User: A tyrosine on a helix near the target's C-terminus stands out in a site full of charged side chains. What does a binder need there? The target is a TOPRIM domain-containing protein from Geoglobus.

Target sequence: MIGLREFEKLLRLIEELRIESESGAVILVEGRKDTIALRKLGVRGEIIETSTTSNHSIFDAVGERKVVIFTDWDNKGKKLKTRLSELFRNADTGIWDGVSAITGRYIHSVEELPDFIESLYIHHRKRM

Starting minibinder: MLTVSEAKARAYEIFQSARGGSAEELREAIRQSEDLMRQFPDNPRFEIAVLSPILKLKELLAEQ

Here is the predicted structure of the unmutated complex.
């Protein structure tokens, strides 16, 4: 189980994601279930589901805005992250790096984050 | 009485207003956010959403 210090860092990373989104960054995810997961976590800005959107359409939709890449961290998600980073030179992957480092032994997808975080909160809240 | 959506927006406003502030402003924002979180004690999703900005504010305070 993730300890309290790592859990608190995870929450700060999710807050960074919310801040980026509120500041106008476009978040790139794989699909609809990832969008739903991020909305549950309070992310309110634009999210593009790359599994159903061509690279041309993603590029057009993003324009000059900052990009945050938030794909899954299984093998397929890592490959997608790399490909998207090559397309968008200003893309932020630091949040992805931090989240995957903390959670990667337990979950491998954005879709899993809300339930995982809720379970961690319930486990730790008596100490918080 | 706030809805969960309004309370999430309020938590974000508190954070944004304080993020560039003095240590005292950061401490007050933390207190306000903790008070907000206590209004919804049976809603883990809301509690988590407010806890995240509290932790970020505490990080900023520690960097003072």
């Amino acid at each position: 189980m993730i300890g309290l210090r790592e859990f608190e860092k995870l929450l700060r990373l999710i807050e960074e994601l919310r801040i980026e989104s509120e500041s106008g960054a476009v978040i790139l995810v794989e699909g609809r279930k990832d969008t739903i997961a991020l909305r549950k976590l309070g992310v309110r800005g634009e999210i593009i589901e790359t599994s159903t959107t061509s690279n041309h359409s993603i590029f057009d939709a993003v324009g000059e805005r900052k990009v945050v890449i938030f794909t899954d961290w299984d093998n397929k998600g890592k490959k997608l992250k790399t490909r998207l980073s090559e397309l968008f030179r200003n893309a932020d992957t630091g949040i992805w790096d931090g989240v995957s480092a903390i959670t990667g032994r337990y979950i491998h997808s954005v879709e899993e984050l809300p339930d995982f975080i809720e379970s961690l909160y319930i486990h730790h809240r008596k100490r918080m | 009485m706030l809805t969960v959506s309004e309370a999430k927006a309020r938590a974000y406003e508190i954070f944004q207003s304080a993020r560039g502030g003095s240590a005292e402003e950061l401490r007050e924002a933390i207190r306000q956010s903790e008070d907000l979180m206590r209004q919804f004690p049976d809603n883990p999703r809301f509690e988590i959403a407010v806890l995240s900005p509290i932790l970020k504010l505490k990080e900023l305070l520690a960097e003072q």

Model: That is the target's Tyr121, which shares the site with Leu11, Ile19, Ile117, Met128 and several glutamates and arginines. The binder meets them mainly with helix 3, and partly with helix 1. All structures and outcomes here are computed, and none is measured. Each mutant is compared with the parent, the best design so far.

User: What does Ser52→Asp do?

Model: Ser52, on helix 3, rests against the target's Leu11 and Glu15. The replacement is predicted to be very harmful, and the mutant has no reliable placement. A carboxylate probably sits badly between a hydrophobic side chain and another acid.

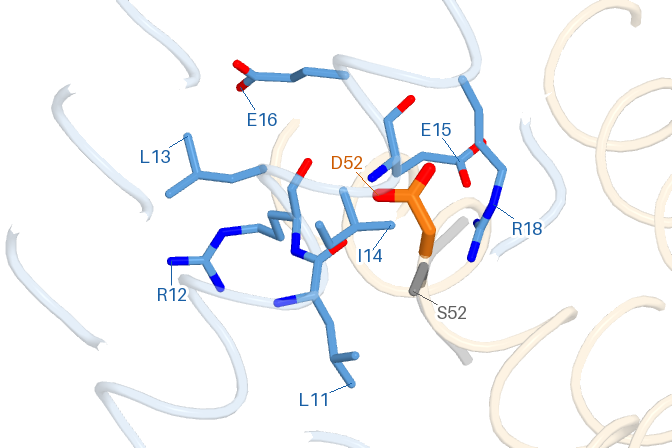
Ser52→Asp overlaid on the parent's pose near the target's Leu11 and Glu15, with the old side chain gray, the new orange and target residues blue. In every panel, a dashed line is a polar contact in that particular model; some don't hold up in repeat predictions, and the text doesn't count them.

User: And Glu47→Gln?

Model: Glu47, on helix 3, lies against the target's Tyr121, hydrogen-bonds to it and forms a salt bridge with Arg125. The change is expected to help, so this mutant becomes the parent. Gln47 keeps its hold on Tyr121 without the salt bridge, suggesting that the charge is dispensable. Elsewhere, the binder's Tyr12 gains a hydrogen bond to the target's Glu22, while its Lys56 loses a salt bridge to Glu16.

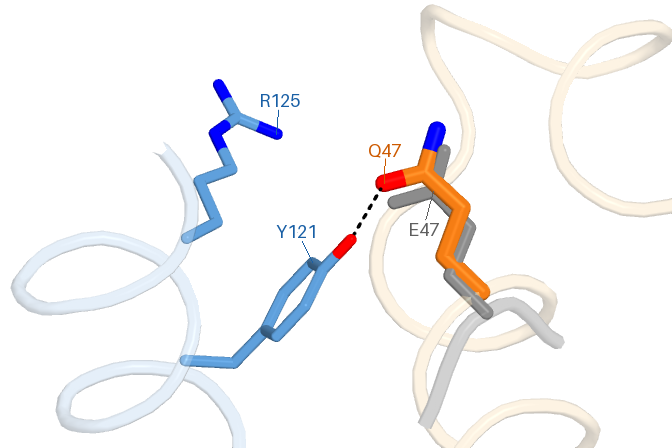
Glu47→Gln beside the target's Tyr121 and Arg125.

User: What about Ala49→Tyr + Leu51→Glu?

Model: On helix 3, Ala49's backbone hydrogen-bonds to the target's Arg18, and Leu51 nestles among Leu11, Tyr121 and Met128. The calculation strongly disfavors the pair and finds no dependable binding arrangement. Tyrosine may crowd Arg18, or glutamate may put charge into a hydrophobic patch; the effects cannot be separated.

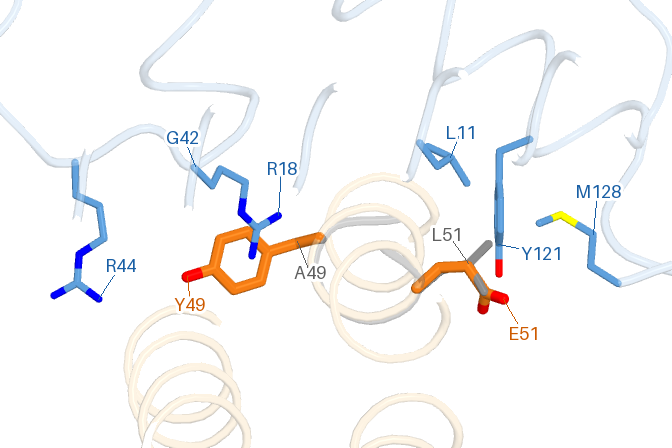
Ala49→Tyr + Leu51→Glu with the target's Leu11, Arg18, Tyr121 and Met128.

User: How does Tyr12→Trp fare?

Model: Tyr12, on helix 1, touches and hydrogen-bonds to the target's Glu22. The swap is predicted to be harmless, without improving on the parent, which stays. Trp12 loses the bond but covers Ile19 as well as Glu22, and the binder's Lys56 regains its salt bridge. These changes may cancel out.

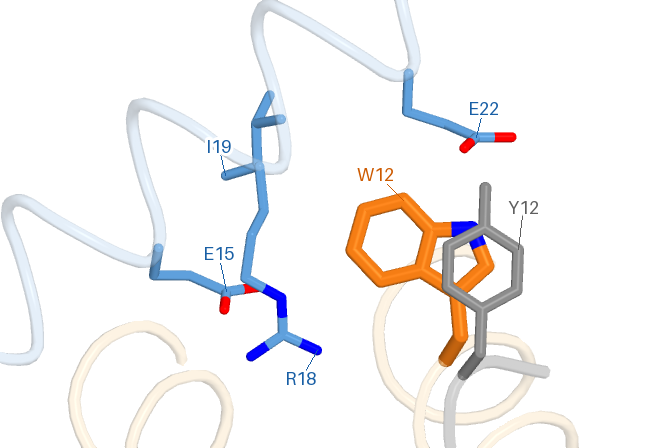
Tyr12→Trp near the target's Ile19 and Glu22.

User: And Glu59→Gln?

Model: Glu59, on helix 3, leans on the target's Arg12. The prediction is essentially unchanged, so the parent stays. Gln59 makes the same contact, which apparently needs no negative charge.

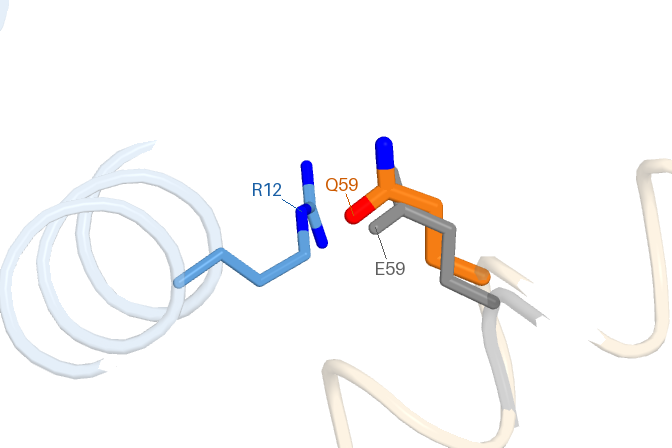
Glu59→Gln beside the target's Arg12.

User: What happens with Leu51→Tyr?

Model: Leu51 contacts the target's Leu11, Tyr121 and Met128. Neither a gain nor a loss is predicted, and leucine is retained. Tyr51 keeps Leu11 and Met128 but trades Tyr121 for Glu8, to which it hydrogen-bonds. The patch seems to accept a larger, mostly nonpolar side chain.

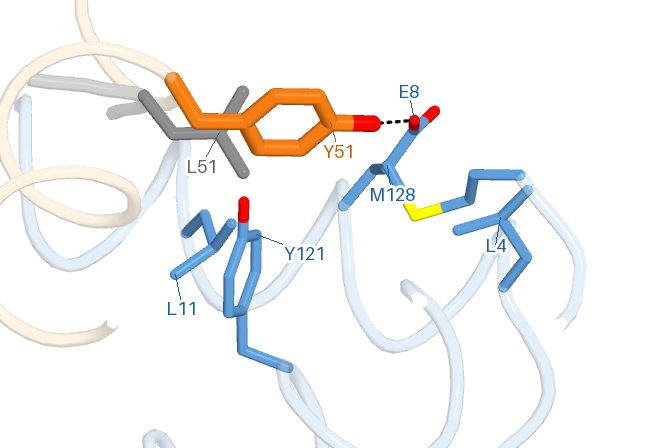
Leu51→Tyr among the target's Glu8, Leu11, Tyr121 and Met128.

User: And Arg45→Leu?

Model: Arg45, early in helix 3, only grazes the target's Lys40 and Glu118. The result is a large predicted loss, with no trustworthy model of the complex. Such light contacts do not explain it, though arginine's charge may complement this acid-rich target from a distance.

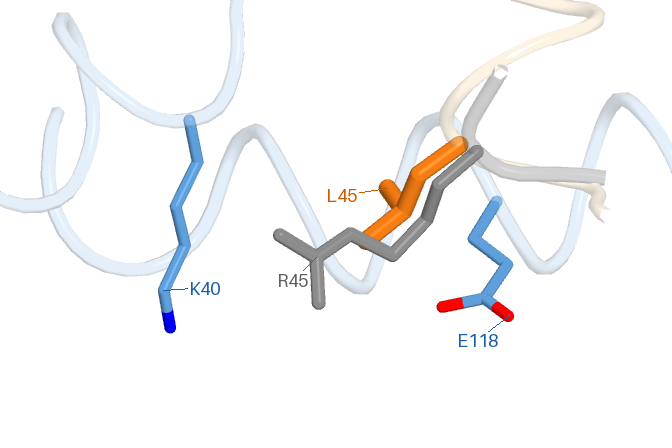
Arg45→Leu near the target's Lys40 and Glu118.

User: What about Ser52→Arg?

Model: In this parent, Ser52 brushes the target's Leu11, Glu15 and Arg18. Arginine is expected to hurt badly, leaving the binder's position uncertain. Since both charges fare poorly here, the likely problem is fitting a larger, charged group where the helices come close.

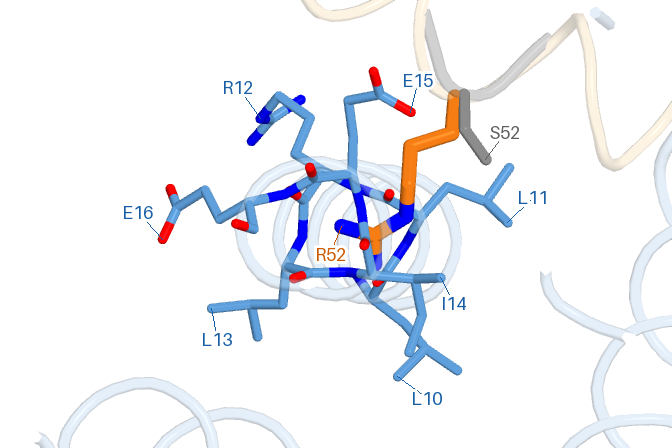
Ser52→Arg overlaid on the parent's pose near the target's Leu11 and Glu15.

User: What does Leu55→Ala do?

Model: Leu55, on helix 3, lies across the target's Glu8, Leu11 and Arg12. Shortening it is favored by the calculation and carried forward. Ala55 touches only Arg12; the binder's Leu51 leaves Leu11, and its Lys56 again pairs with Glu16. Less bulk may let the helix settle better, although the contacts give no clear explanation.

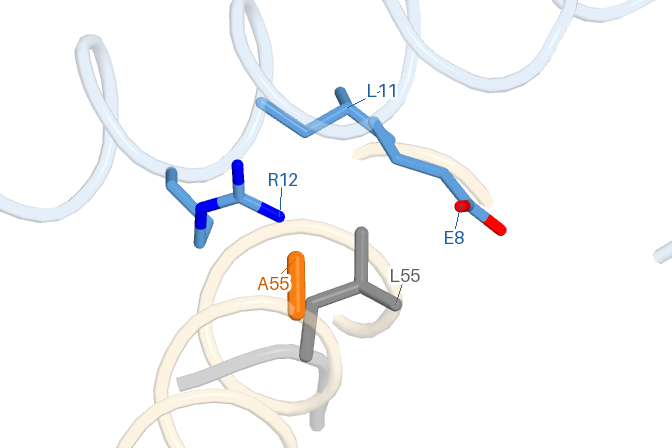
Leu55→Ala facing the target's Glu8, Leu11 and Arg12.

User: And Tyr12→Trp on this parent?

Model: Tyr12 still lies against the target's Glu22 and hydrogen-bonds to it. This time the replacement is predicted to be very harmful, and no convincing complex emerges. The parent now differs only by Ala55, so the effect appears sensitive to context, for reasons the contacts do not reveal.

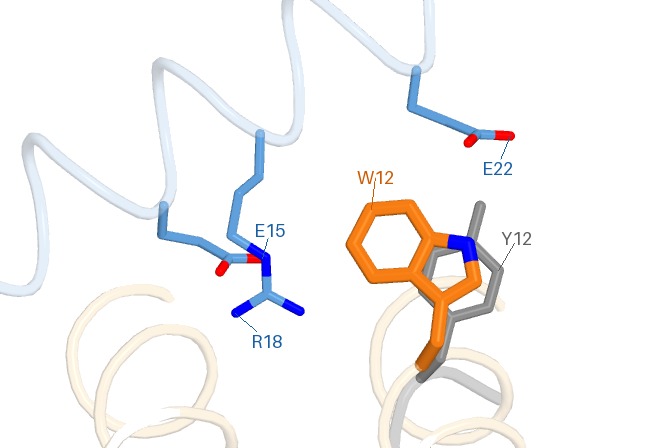
Tyr12→Trp near the target's Glu15, Arg18 and Glu22.

User: How about Lys56→Tyr?

Model: Lys56, on helix 3, touches the target's Glu15 and forms a salt bridge with Glu16. Tyrosine brings a predicted gain and joins the parent. Its ring spans Glu15, Glu16 and Ile19, while the binder's Phe15 and Arg19 pick up the target's Glu15 and Ile19, respectively. Broad packing seems worth more than an exposed ion pair.

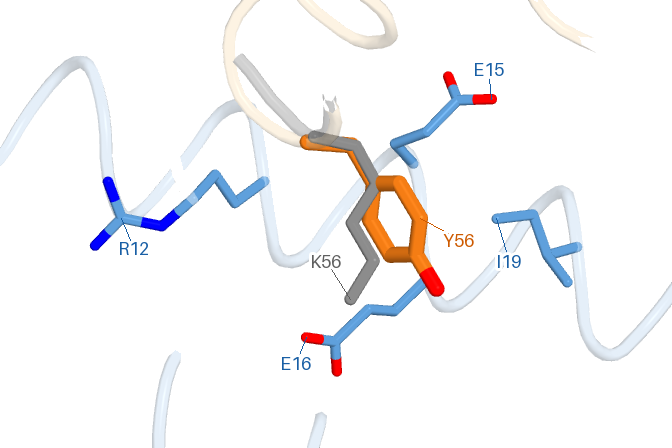
Lys56→Tyr against the target's Glu15, Glu16 and Ile19.

User: And Gln47→Trp?

Model: Gln47 rests on the target's Tyr121 and hydrogen-bonds to it. This mutant is strongly disfavored by the calculation. Trp47 still touches Tyr121 but loses the bond. The binder's Pro44 and Ile48 also lose Tyr121, and its Leu51 loses Met128, although Ser52 gains contacts. The bulky indole probably displaces its neighbors from the hydrophobic patch.

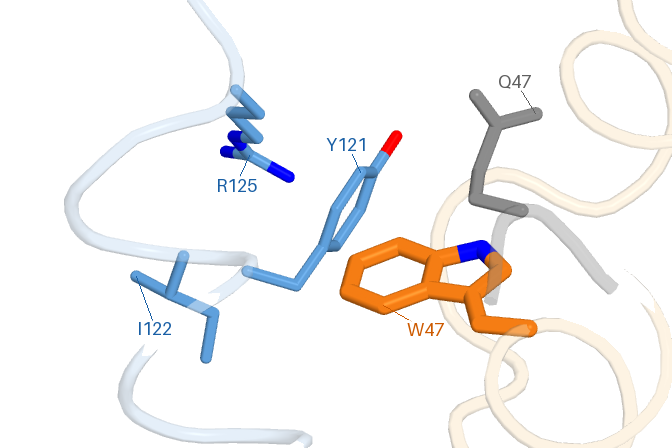
Gln47→Trp beside the target's Tyr121, Ile122 and Arg125.

User: What about Pro53→Ser + Glu59→Gln?

Model: On helix 3, Pro53 contacts the target's Glu15, and Glu59 contacts Arg12. The pair is predicted to be helpful, and both enter the parent. Ser53 lightly touches Glu15 and Arg18, while Gln59 stays on Arg12. Removing a proline may regularize the helix. Glu59→Gln alone was neutral, which points toward serine, but that was on an earlier parent and the credit remains uncertain.

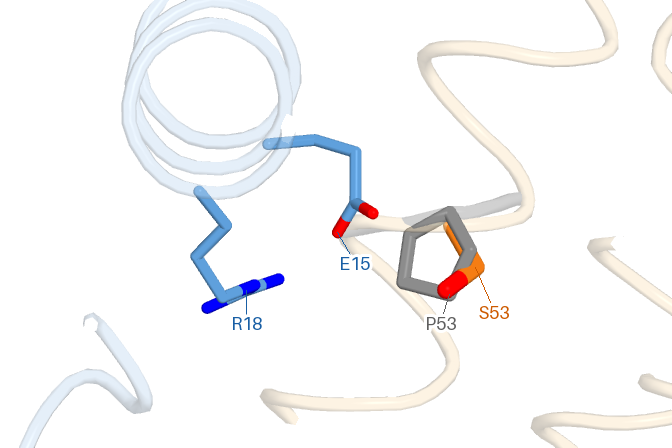
Pro53→Ser near the target's Glu15 and Arg18.

User: What does Tyr12→Trp do now?

Model: Here Tyr12 just hydrogen-bonds to the target's Glu22. Tryptophan is expected to help and is kept. It lies against Arg18 and Glu22; the binder's Ala49 regains its backbone bond to Arg18 and Ser52 meets Glu15, while its Gln16 and Ala55 lose contacts. The intervening replacements may let the indole reach Arg18, which would fit its different outcomes on different parents.

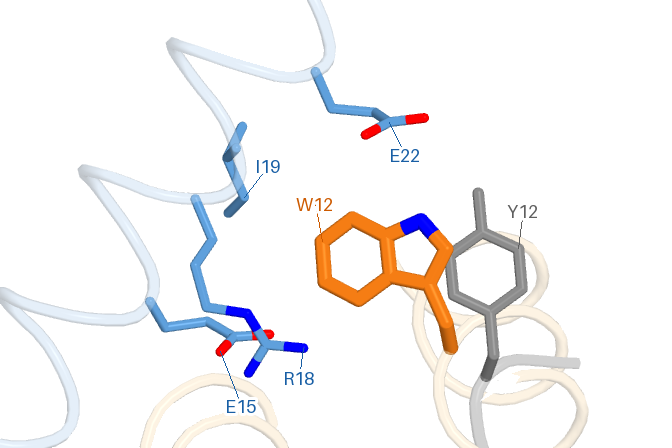
Tyr12→Trp beside the target's Arg18 and Glu22.

User: And Trp12→Phe + Tyr56→Ile?

Model: Trp12 covers the target's Arg18 and Glu22, and Tyr56 covers Glu15, Glu16 and Ile19. Together the replacements give a large predicted loss. Phe12 retains only Glu22, and Ile56 touches Arg12 and Glu15, leaving Glu16 and Ile19. Reduced coverage is a plausible cause, but neither change is isolated.

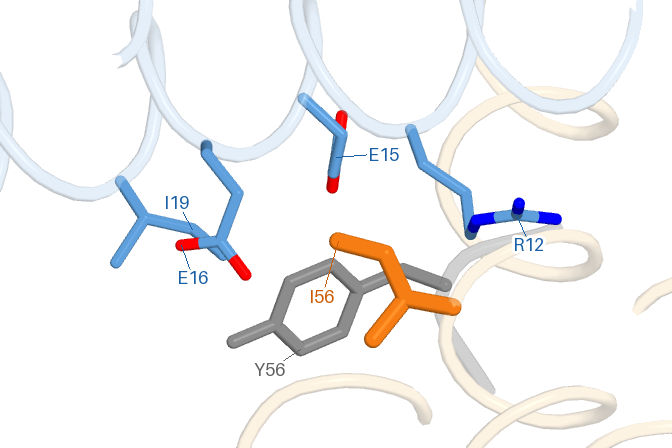
Tyr56→Ile near the target's Arg12, Glu15, Glu16 and Ile19.

User: What about Ile48→Val + Tyr56→Arg?

Model: Ile48, on helix 3, fits against the target's Ile117, Glu118 and Tyr121, while Tyr56 spans Glu15, Glu16 and Ile19. The combination is expected to hurt considerably. Val48 no longer reaches Glu118, and Arg56 keeps only Glu15. The binder's Arg45 gains a salt bridge with Glu118, which apparently cannot offset the lost packing. Either replacement could be responsible.

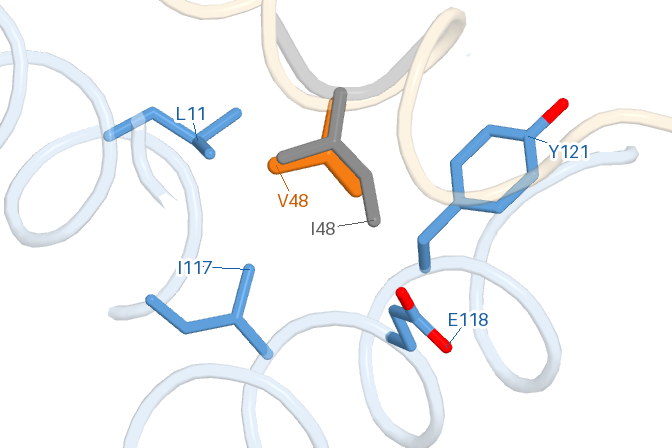
Ile48→Val among the target's Leu11, Ile117, Glu118 and Tyr121.

User: Which design comes out best?

Model: The one carrying Tyr12→Trp + Glu47→Gln + Pro53→Ser + Leu55→Ala + Lys56→Tyr + Glu59→Gln. It shows a large predicted gain over the start, and its interface is modelled with confidence.

Final sequence: MLTVSEAKARAWEIFQSARGGSAEELREAIRQSEDLMRQFPDNPRFQIAVLSSIAYLKQLLAEQ

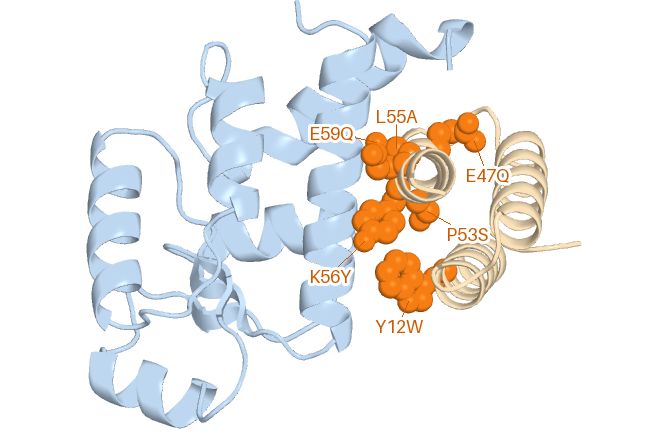
The final complex, with the target pale blue, the binder pale orange and side chains that differ from the start as orange spheres.

User: So what does this target want from a binder?

Model: The predictions favor a helix that surrounds the target's Tyr121 with the binder's Pro44, Gln47, Ile48 and Leu51. Binder position 47 suits a neutral polar side chain, Ile48 adds hydrophobic contact with the target's Ile117, and position 51 accepts leucine or tyrosine against its Met128.

Further along, they favor small residues: Ala49, Ser52 and Ala55, plus Ser53, which hydrogen-bonds to the target's Glu15 in the final model. Broad aromatics cover the other side of the site, with the binder's Tyr56 over the target's Glu15, Glu16 and Ile19, and Trp12 over Arg18 and Glu22, though Trp12 is favored only with the other replacements present. Salt bridges from binder positions 47 and 56 appear dispensable.

The calculations argue against larger, charged residues at 52, tryptophan at 47 and leucine in place of Arg45. Glutamate at 51, tyrosine at 49, valine at 48, phenylalanine at 12 and isoleucine or arginine at 56 also warrant caution, though each appears only in a disfavored pair.